Client: A phenylalanine on one helix sits amid the site on my target, the death-on-curing protein from Companilactobacillus, possibly just one domain of it. The binder is a nanobody, and both chains are numbered sequentially.

Target: MKNMENKLEKLTYDQIVAIHLAINDSEEITFSEKRLQSNVEFLNQFDNLNVYLTHLFCTIICDDIFAKDNIQTAIVAMDFFLRRNGYCLDLANKEEHKTIMDLVKTIQDSRELKKTELNYIQSRLADCVHPYSD

Starting nanobody: QVQLVESGGGSAQPGGSLRLSCAVSGSLFNIIAMGWFRQAPGKQRELVARIFTGTGLTNYADSVKGRFTISRDNGWNTVYLQSNSLKPEDSAVYYCNVADIDTPGGSLEQYWGQGTQVTVSS

Predicted complex (target, then binder):
């Protein structure tokens, strides 16, 4: 609540597609435009940084938005979102990199992410989020 | 206007090294990746190496893994490719690439250098 003056800069549909295109070297990409649009509208309800981040990560991975490269798209999307809001990931840190990849496995192994699982993922992601210095 | 200027190309002996540099200038909004592609005669342009901003994640073509290293300066004004253990198969025109997301529209914009020739003797 104290960050009302620092409105959360959320990702748009076009930004998520652009991130995926930057990762995928193919000229043809396959994805459900309707599903991505619905996911973006769903994400727009969240105004807390950590809550938004968690759902962004989970929706790209769980819903298989793209035909391939969803894991890397989700990671780059998280970092892009964080940097626009004054934060970043540090994947050079081996423990934090492993934490994120373990969360990918948790998300992929789940049929349906319940509140307890989402809270766990949120807590572990928050440990990997750092202020963007200079 | 965005400009990418490559340097450091030239001729090398097999087993030799070259360091490619790409100076980036102009108005960019949100750089998400910088990289190097190459194109040999009669072949399609292929990714050689890419580095993502912030995280430092890198991608390398299998053919250069362990031999080439991508890096950049702290200001993201220059990207480098340290190309070691060069082989004749590495001969190509090398292009610098920057991927930028245009805010507020969110369009992916890709910028390319004019290319620098790398020739490794057979």
């Amino acid at each position: 609540m104290k960050n009302m003056e620092n409105k959360l800069e959320k990702l748009t549909y076009d930004q998520i597609v652009a991130i995926h295109l930057a990762i995928n070297d193919s000229e043809e990409i396959t994805f459900s435009e309707k599903r991505l649009q619905s996911n973006v509208e769903f994400l727009n309800q969240f105004d807390n940084l950590n809550v938004y981040l968690t759902h962004l990560f989970c929706t790209i991975i769980c819903d298989d938005i793209f035909a391939k490269d969803n894991i890397q798209t989700a990671i780059v999307a998280m970092d892009f979102f964080l940097r626009r809001n004054g934060y970043c990931l540090d994947l050079a840190n081996k423990e934090e990199h492993k934490t994120i990849m373990d969360l990918v496995k948790t998300i992929q192994d789940s049929r349906e992410l319940k509140k307890t699982e989402l809270n766990y993922i949120q807590s572990r992601l928050a440990d990997c989020v750092h202020p963007y210095s200079d | 206007q965005v400009q990418l200027v490559e340097s450091g190309g030239g001729s090398a002996q097999p087993g030799g090294s070259l360091r490619l540099s790409c100076a980036v200038s102009g108005s960019l909004f949100n750089i998400i990746a910088m990289g190097w592609f190459r194109q040999a005669p009669g072949k399609q342009r292929e990714l050689v190496a890419r580095i993502f901003t912030g995280t430092g994640l890198t991608n390398y073509a299998d053919s250069v893994k362990g031999r080439f290293t991508i890096s950049r300066d702290n200001g993201w004004n220059t990207v480098y490719l340290q190309s070691n253990s060069l082989k004749p198969e590495d001969s190509a025109v090398y292009y610098c690439n920057v991927a930028d997301i245009d805010t507020p529209g969110g369009s992916l914009e890709q910028y390319w250098g004019q290319g620098t020739q790398v020739t490794v003797s057979s």

Consultant: That is target F80, contacted by binder N30, I32 and I101. Nearby, target A18, I19, A22, I23 and V76 offer nonpolar helical surface, bordered by the charged D25, D79, R83 and R84. Every structure and outcome here is computed, and none reflects a measured affinity. Each step is compared with the parent, the best design so far.

Client: What does G54→Q in CDR2 do?

Consultant: The modelled interface deteriorates sharply. The glycine only grazes target D79, R83 and L89, and with glutamine no reliable pose emerges. A long side chain may not fit there, though without a pose that is a guess.

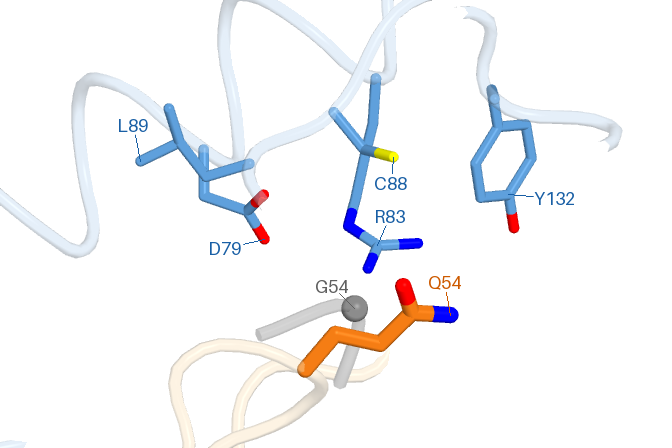
G54→Q beside target D79, R83, C88, L89 and Y132, with the old side chain gray, the new one orange and target residues blue. These views use one predicted model apiece and draw its polar contacts as dashes; a bond that most other predictions lack is treated as absent in the text.

Client: And G54→N?

Consultant: The prediction is about level, so the glycine stays. The shorter amide is accommodated but only brushes its surroundings. Binder F52 picks up target A22 and binder T55 gains I75 and V76, while binder T55 and L57 both lose target L91. These changes may cancel out.

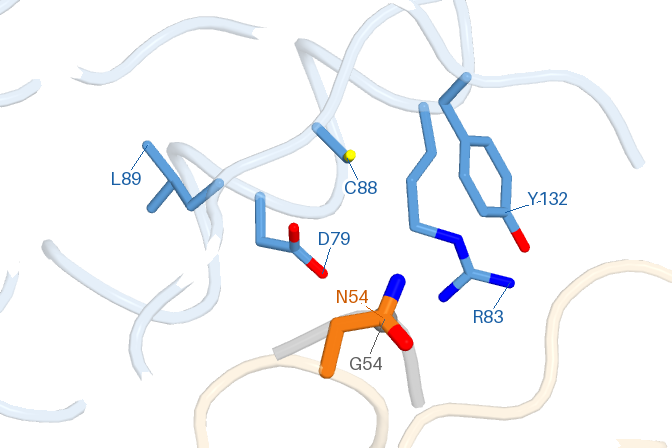
G54→N with target D79, R83, C88, L89 and Y132.

Client: What about F29→L in CDR1?

Consultant: The modelled interface improves, and this becomes the parent. The phenylalanine has no steady contact, whereas leucine lies against target R83, R84 and Y132 and hydrogen-bonds to R83 through its backbone. Binder L28 also gains a backbone bond to R83, and binder N30 trades packing on F80 for a bond to R84. The smaller hydrophobe seems to let the loop settle against the arginines.

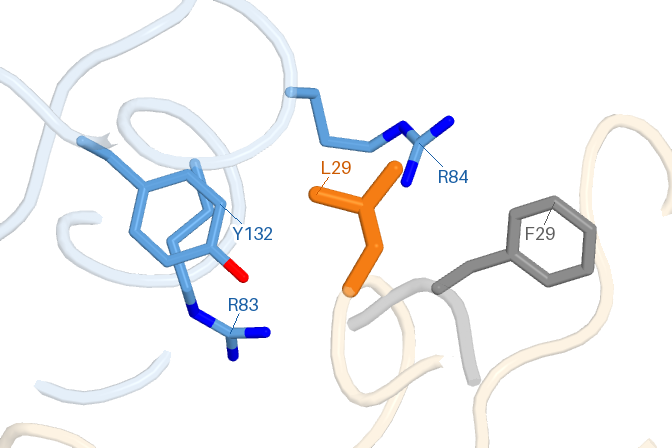
F29→L with target R83, R84 and Y132, the old binder laid onto the new pose.

Client: How does F52→L in CDR2 fare?

Consultant: It comes out behind in the prediction. The ring spans target A22, I23 and V76, but leucine reaches only I23. Binder T53 and G54 also lose their hydrogen bonds to target R83 and L91. The broad ring probably both covers this nonpolar patch and steadies the loop.

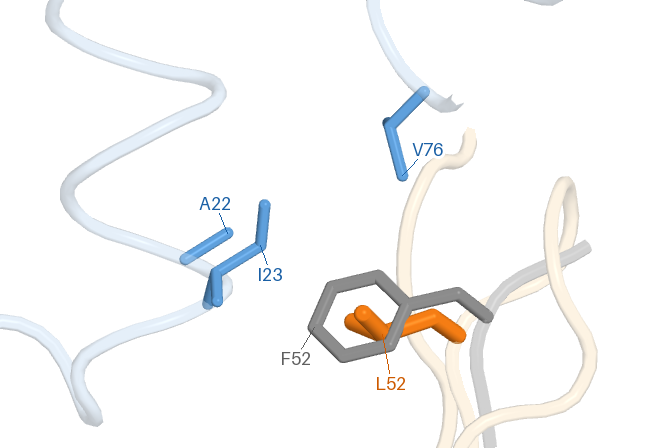
F52→L with target A22, I23 and V76.

Client: What happens with S107→N in CDR3?

Consultant: Essentially nothing changes in the prediction, and the parent stands. Neither residue keeps a steady contact with the target, so the swap presumably has little to act on.

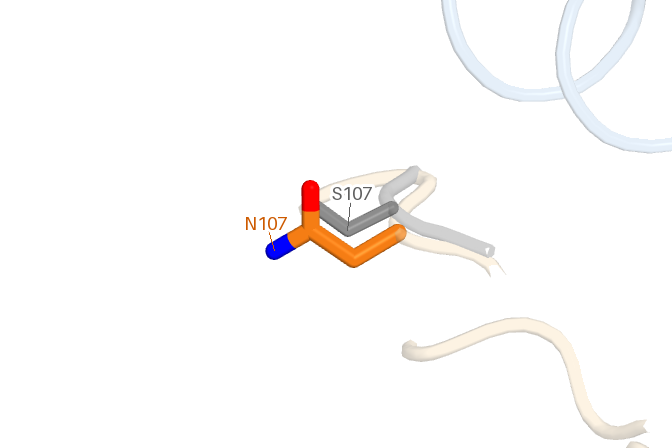
S107→N, with no target residue near enough to draw.

Client: And L28→K + I31→Q in CDR1?

Consultant: The pair comes out ahead in the prediction and is carried forward. Both positions keep their backbone hydrogen bonds to target R83, and K28 adds one to target D134, although CDR2 loses its bonds from T53 and G54. Lysine may suit the acidic end of the target chain, and polar residues may tolerate solvent better here. Neither mutation appears alone, so the credit cannot be divided.

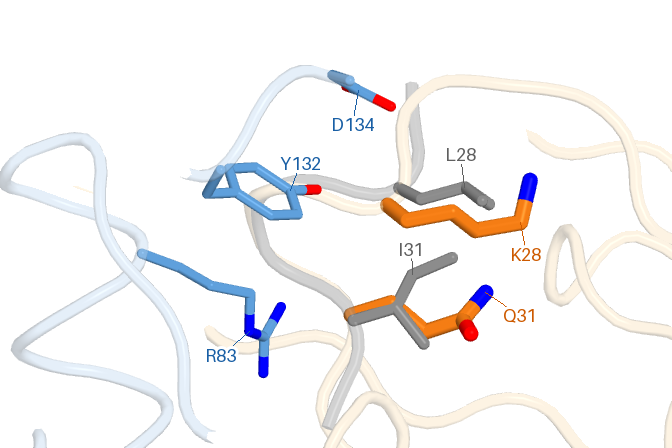
L28→K + I31→Q with target R83, Y132 and D134.

Client: What does L108→F in CDR3 give?

Consultant: Here the modelled interface deteriorates, so leucine stays. It packs against target L21 and A22; phenylalanine keeps those and adds A18, and further contacts appear elsewhere. The contacts don't explain the loss, a reminder that touching more of the target need not help.

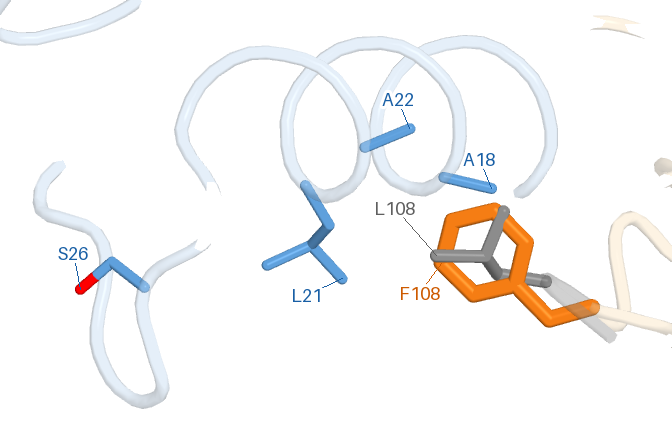
L108→F with target A18, L21, A22 and S26.

Client: How about N59→S in CDR2?

Consultant: It is roughly a tie in the prediction and is not kept. Asparagine skims target I23 and Q72, and serine skims only I23. The position looks too peripheral for this shortening to matter.

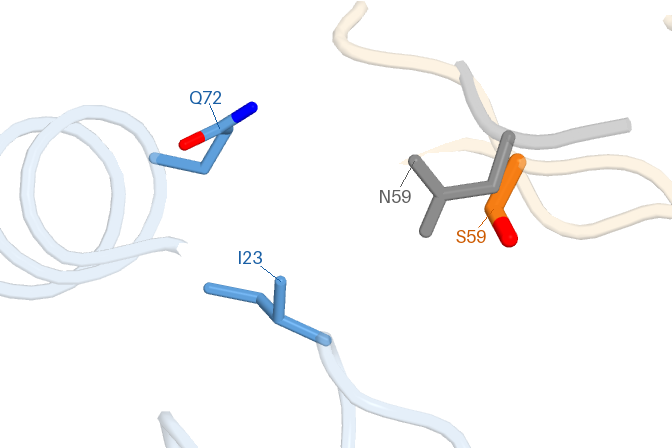
N59→S with target I23 and Q72.

Client: What comes of I32→T in CDR1?

Consultant: It falls far behind in the prediction. Isoleucine rests on target V76 and F80, while the threonine variant has no dependable pose. Threonine is also branched, but smaller and polar, so it probably leaves a gap and puts a hydroxyl against a nonpolar surface.

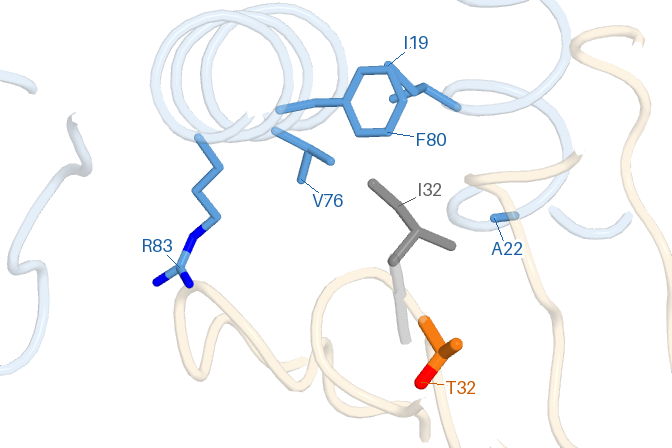
I32→T with target I19, A22, V76, F80 and R83.

Client: And T55→V in CDR2?

Consultant: The modelled interface holds steady, and threonine remains. Valine keeps the packing on target D79 and L91 and adds I75. The two side chains are nearly the same shape, which suggests the hydroxyl contributes little.

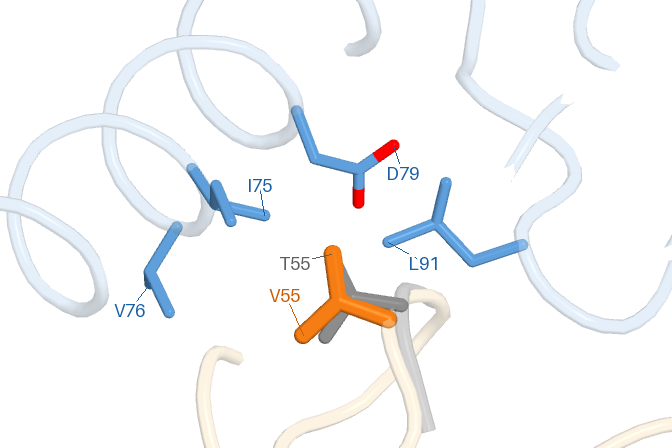
T55→V with target I75, V76, D79 and L91.

Client: What does L29→G do?

Consultant: The modelled interface deteriorates. Leucine's packing on target R83 and Y132 disappears, along with the backbone bonds from both position 29 and binder K28 to R83. Since neither phenylalanine nor glycine holds a steady contact here, a medium-sized side chain appears to position the backbone best.

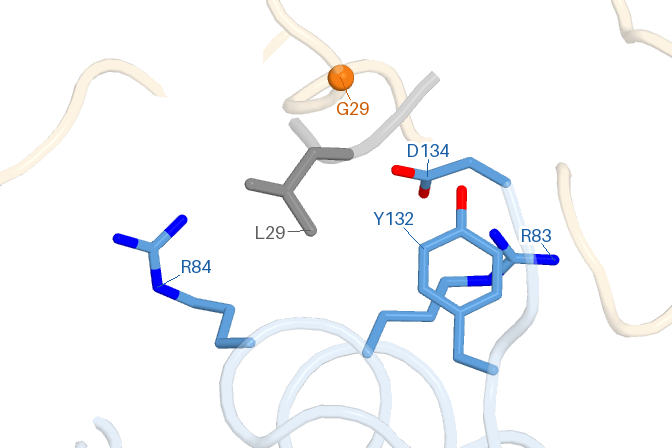
L29→G with target R83, R84, Y132 and D134.

Client: How does G54→S turn out?

Consultant: This one comes out behind in the prediction. Where glycine hardly meets target D79 and L89, serine packs on D79 and hydrogen-bonds to it, while binder L57 loses target I75. The new bond may not repay a shift in the loop, but the cause is uncertain.

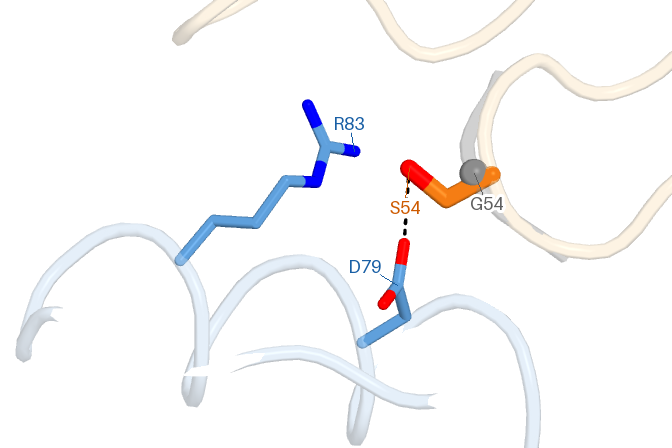
G54→S with target D79 and R83.

Client: What about N30→Y in CDR1?

Consultant: The modelled interface deteriorates greatly. Tyrosine packs on target F80 and R83 but gives up asparagine's hydrogen bond to R84. Binder L29, I101 and T103 also lose their packing on target R83, Q15 and R84, respectively. The bulky ring plausibly disturbs both CDR1 and CDR3.

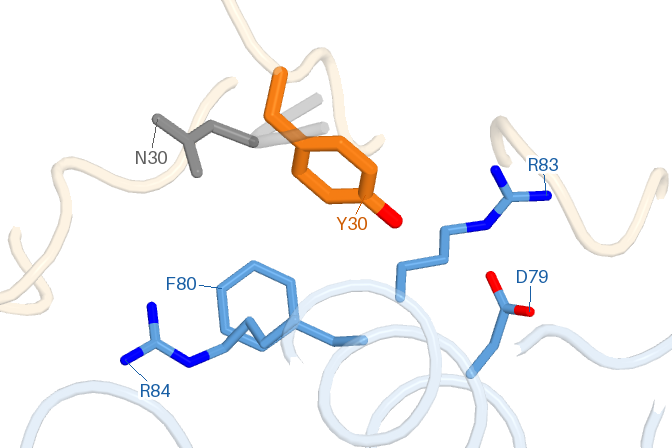
N30→Y with target D79, F80, R83 and R84.

Client: And G54→R + L57→F in CDR2?

Consultant: Together they land far behind in the prediction. In the parent, G54 lightly touches target D79 and L89, and L57 lies on target I75; the variant yields no trustworthy pose. Arginine might crowd the site, as suspected for glutamine, but the phenylalanine could equally be responsible.

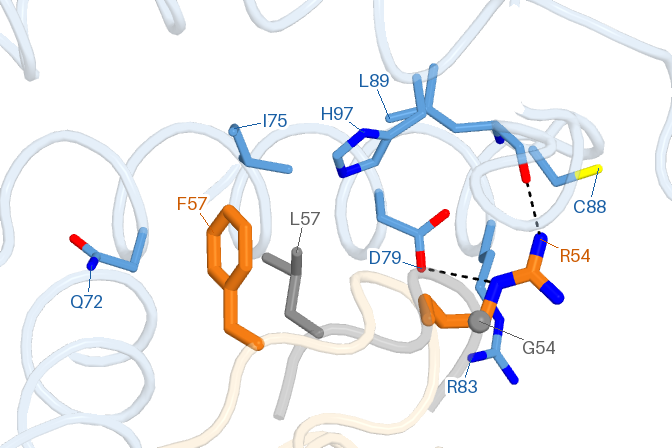
G54→R + L57→F with target Q72, I75, D79, R83, C88, L89 and H97.

Client: What does G54→N do on the current parent?

Consultant: The modelled interface improves, and the mutation is kept. In place of glycine's glancing contact, asparagine hydrogen-bonds to target D79, packs on D79 and L89, and bonds backbone to backbone with target L91. Binder T55 moves from D79 and L91 onto V76, and binder L57 gains target Q72.

The same mutation is neutral on the starting design, so the CDR1 changes probably place CDR2 where the amide can engage. Serine also bonds to D79, so that bond alone is insufficient; the added contacts with L89 and L91 may make the difference.

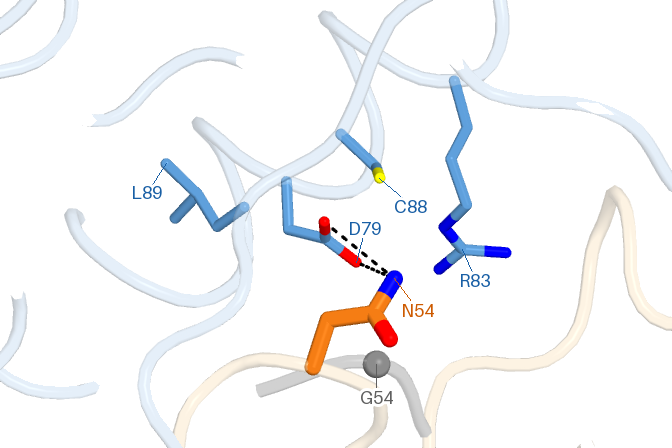
G54→N with target D79, R83, C88 and L89.

Client: Which design is best overall?

Consultant: The one carrying L28→K + F29→L + I31→Q + G54→N. It comes out far ahead of the start in the prediction, with a confidently modelled interface, though whether it really binds is unknown.

Final nanobody: QVQLVESGGGSAQPGGSLRLSCAVSGSKLNQIAMGWFRQAPGKQRELVARIFTNTGLTNYADSVKGRFTISRDNGWNTVYLQSNSLKPEDSAVYYCNVADIDTPGGSLEQYWGQGTQVTVSS

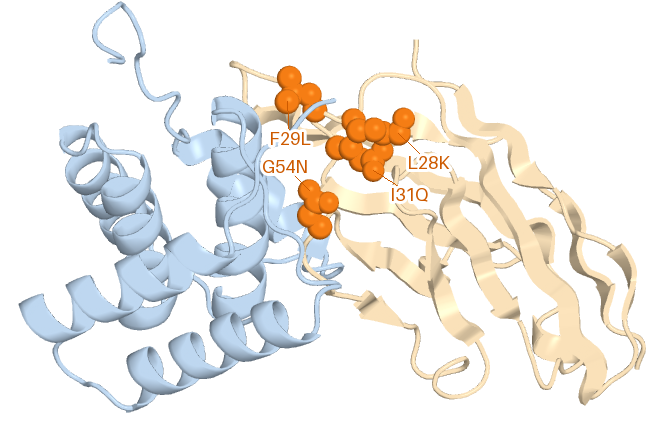
The whole final complex, with the target pale blue, the binder pale orange and side chains that differ from the start as orange spheres.

Client: So what does this target want from a binder?

Consultant: The predictions favor hydrophobic cover for the target's helical patch: isoleucine at binder position 32 against V76 and F80, and an aromatic ring at 52 across A22, I23 and V76. Binder I101 and L108 extend that cover, and binder R50 forms a salt bridge with target D25, though neither I101 nor R50 is varied here.

At target R83 and R84, they favor a CDR1 backbone placed for hydrogen bonding, with leucine at 29, asparagine at 30, and lysine and glutamine as a pair at 28 and 31. With that loop in place, asparagine at 54 suits target D79, L89 and L91. Binder positions 55, 59 and 107 tolerate the conservative swaps tried.

The predictions argue against smaller replacements at 32 and 52, glycine at 29, aromatic rings at 29, 30 and 108, and serine or long side chains at 54.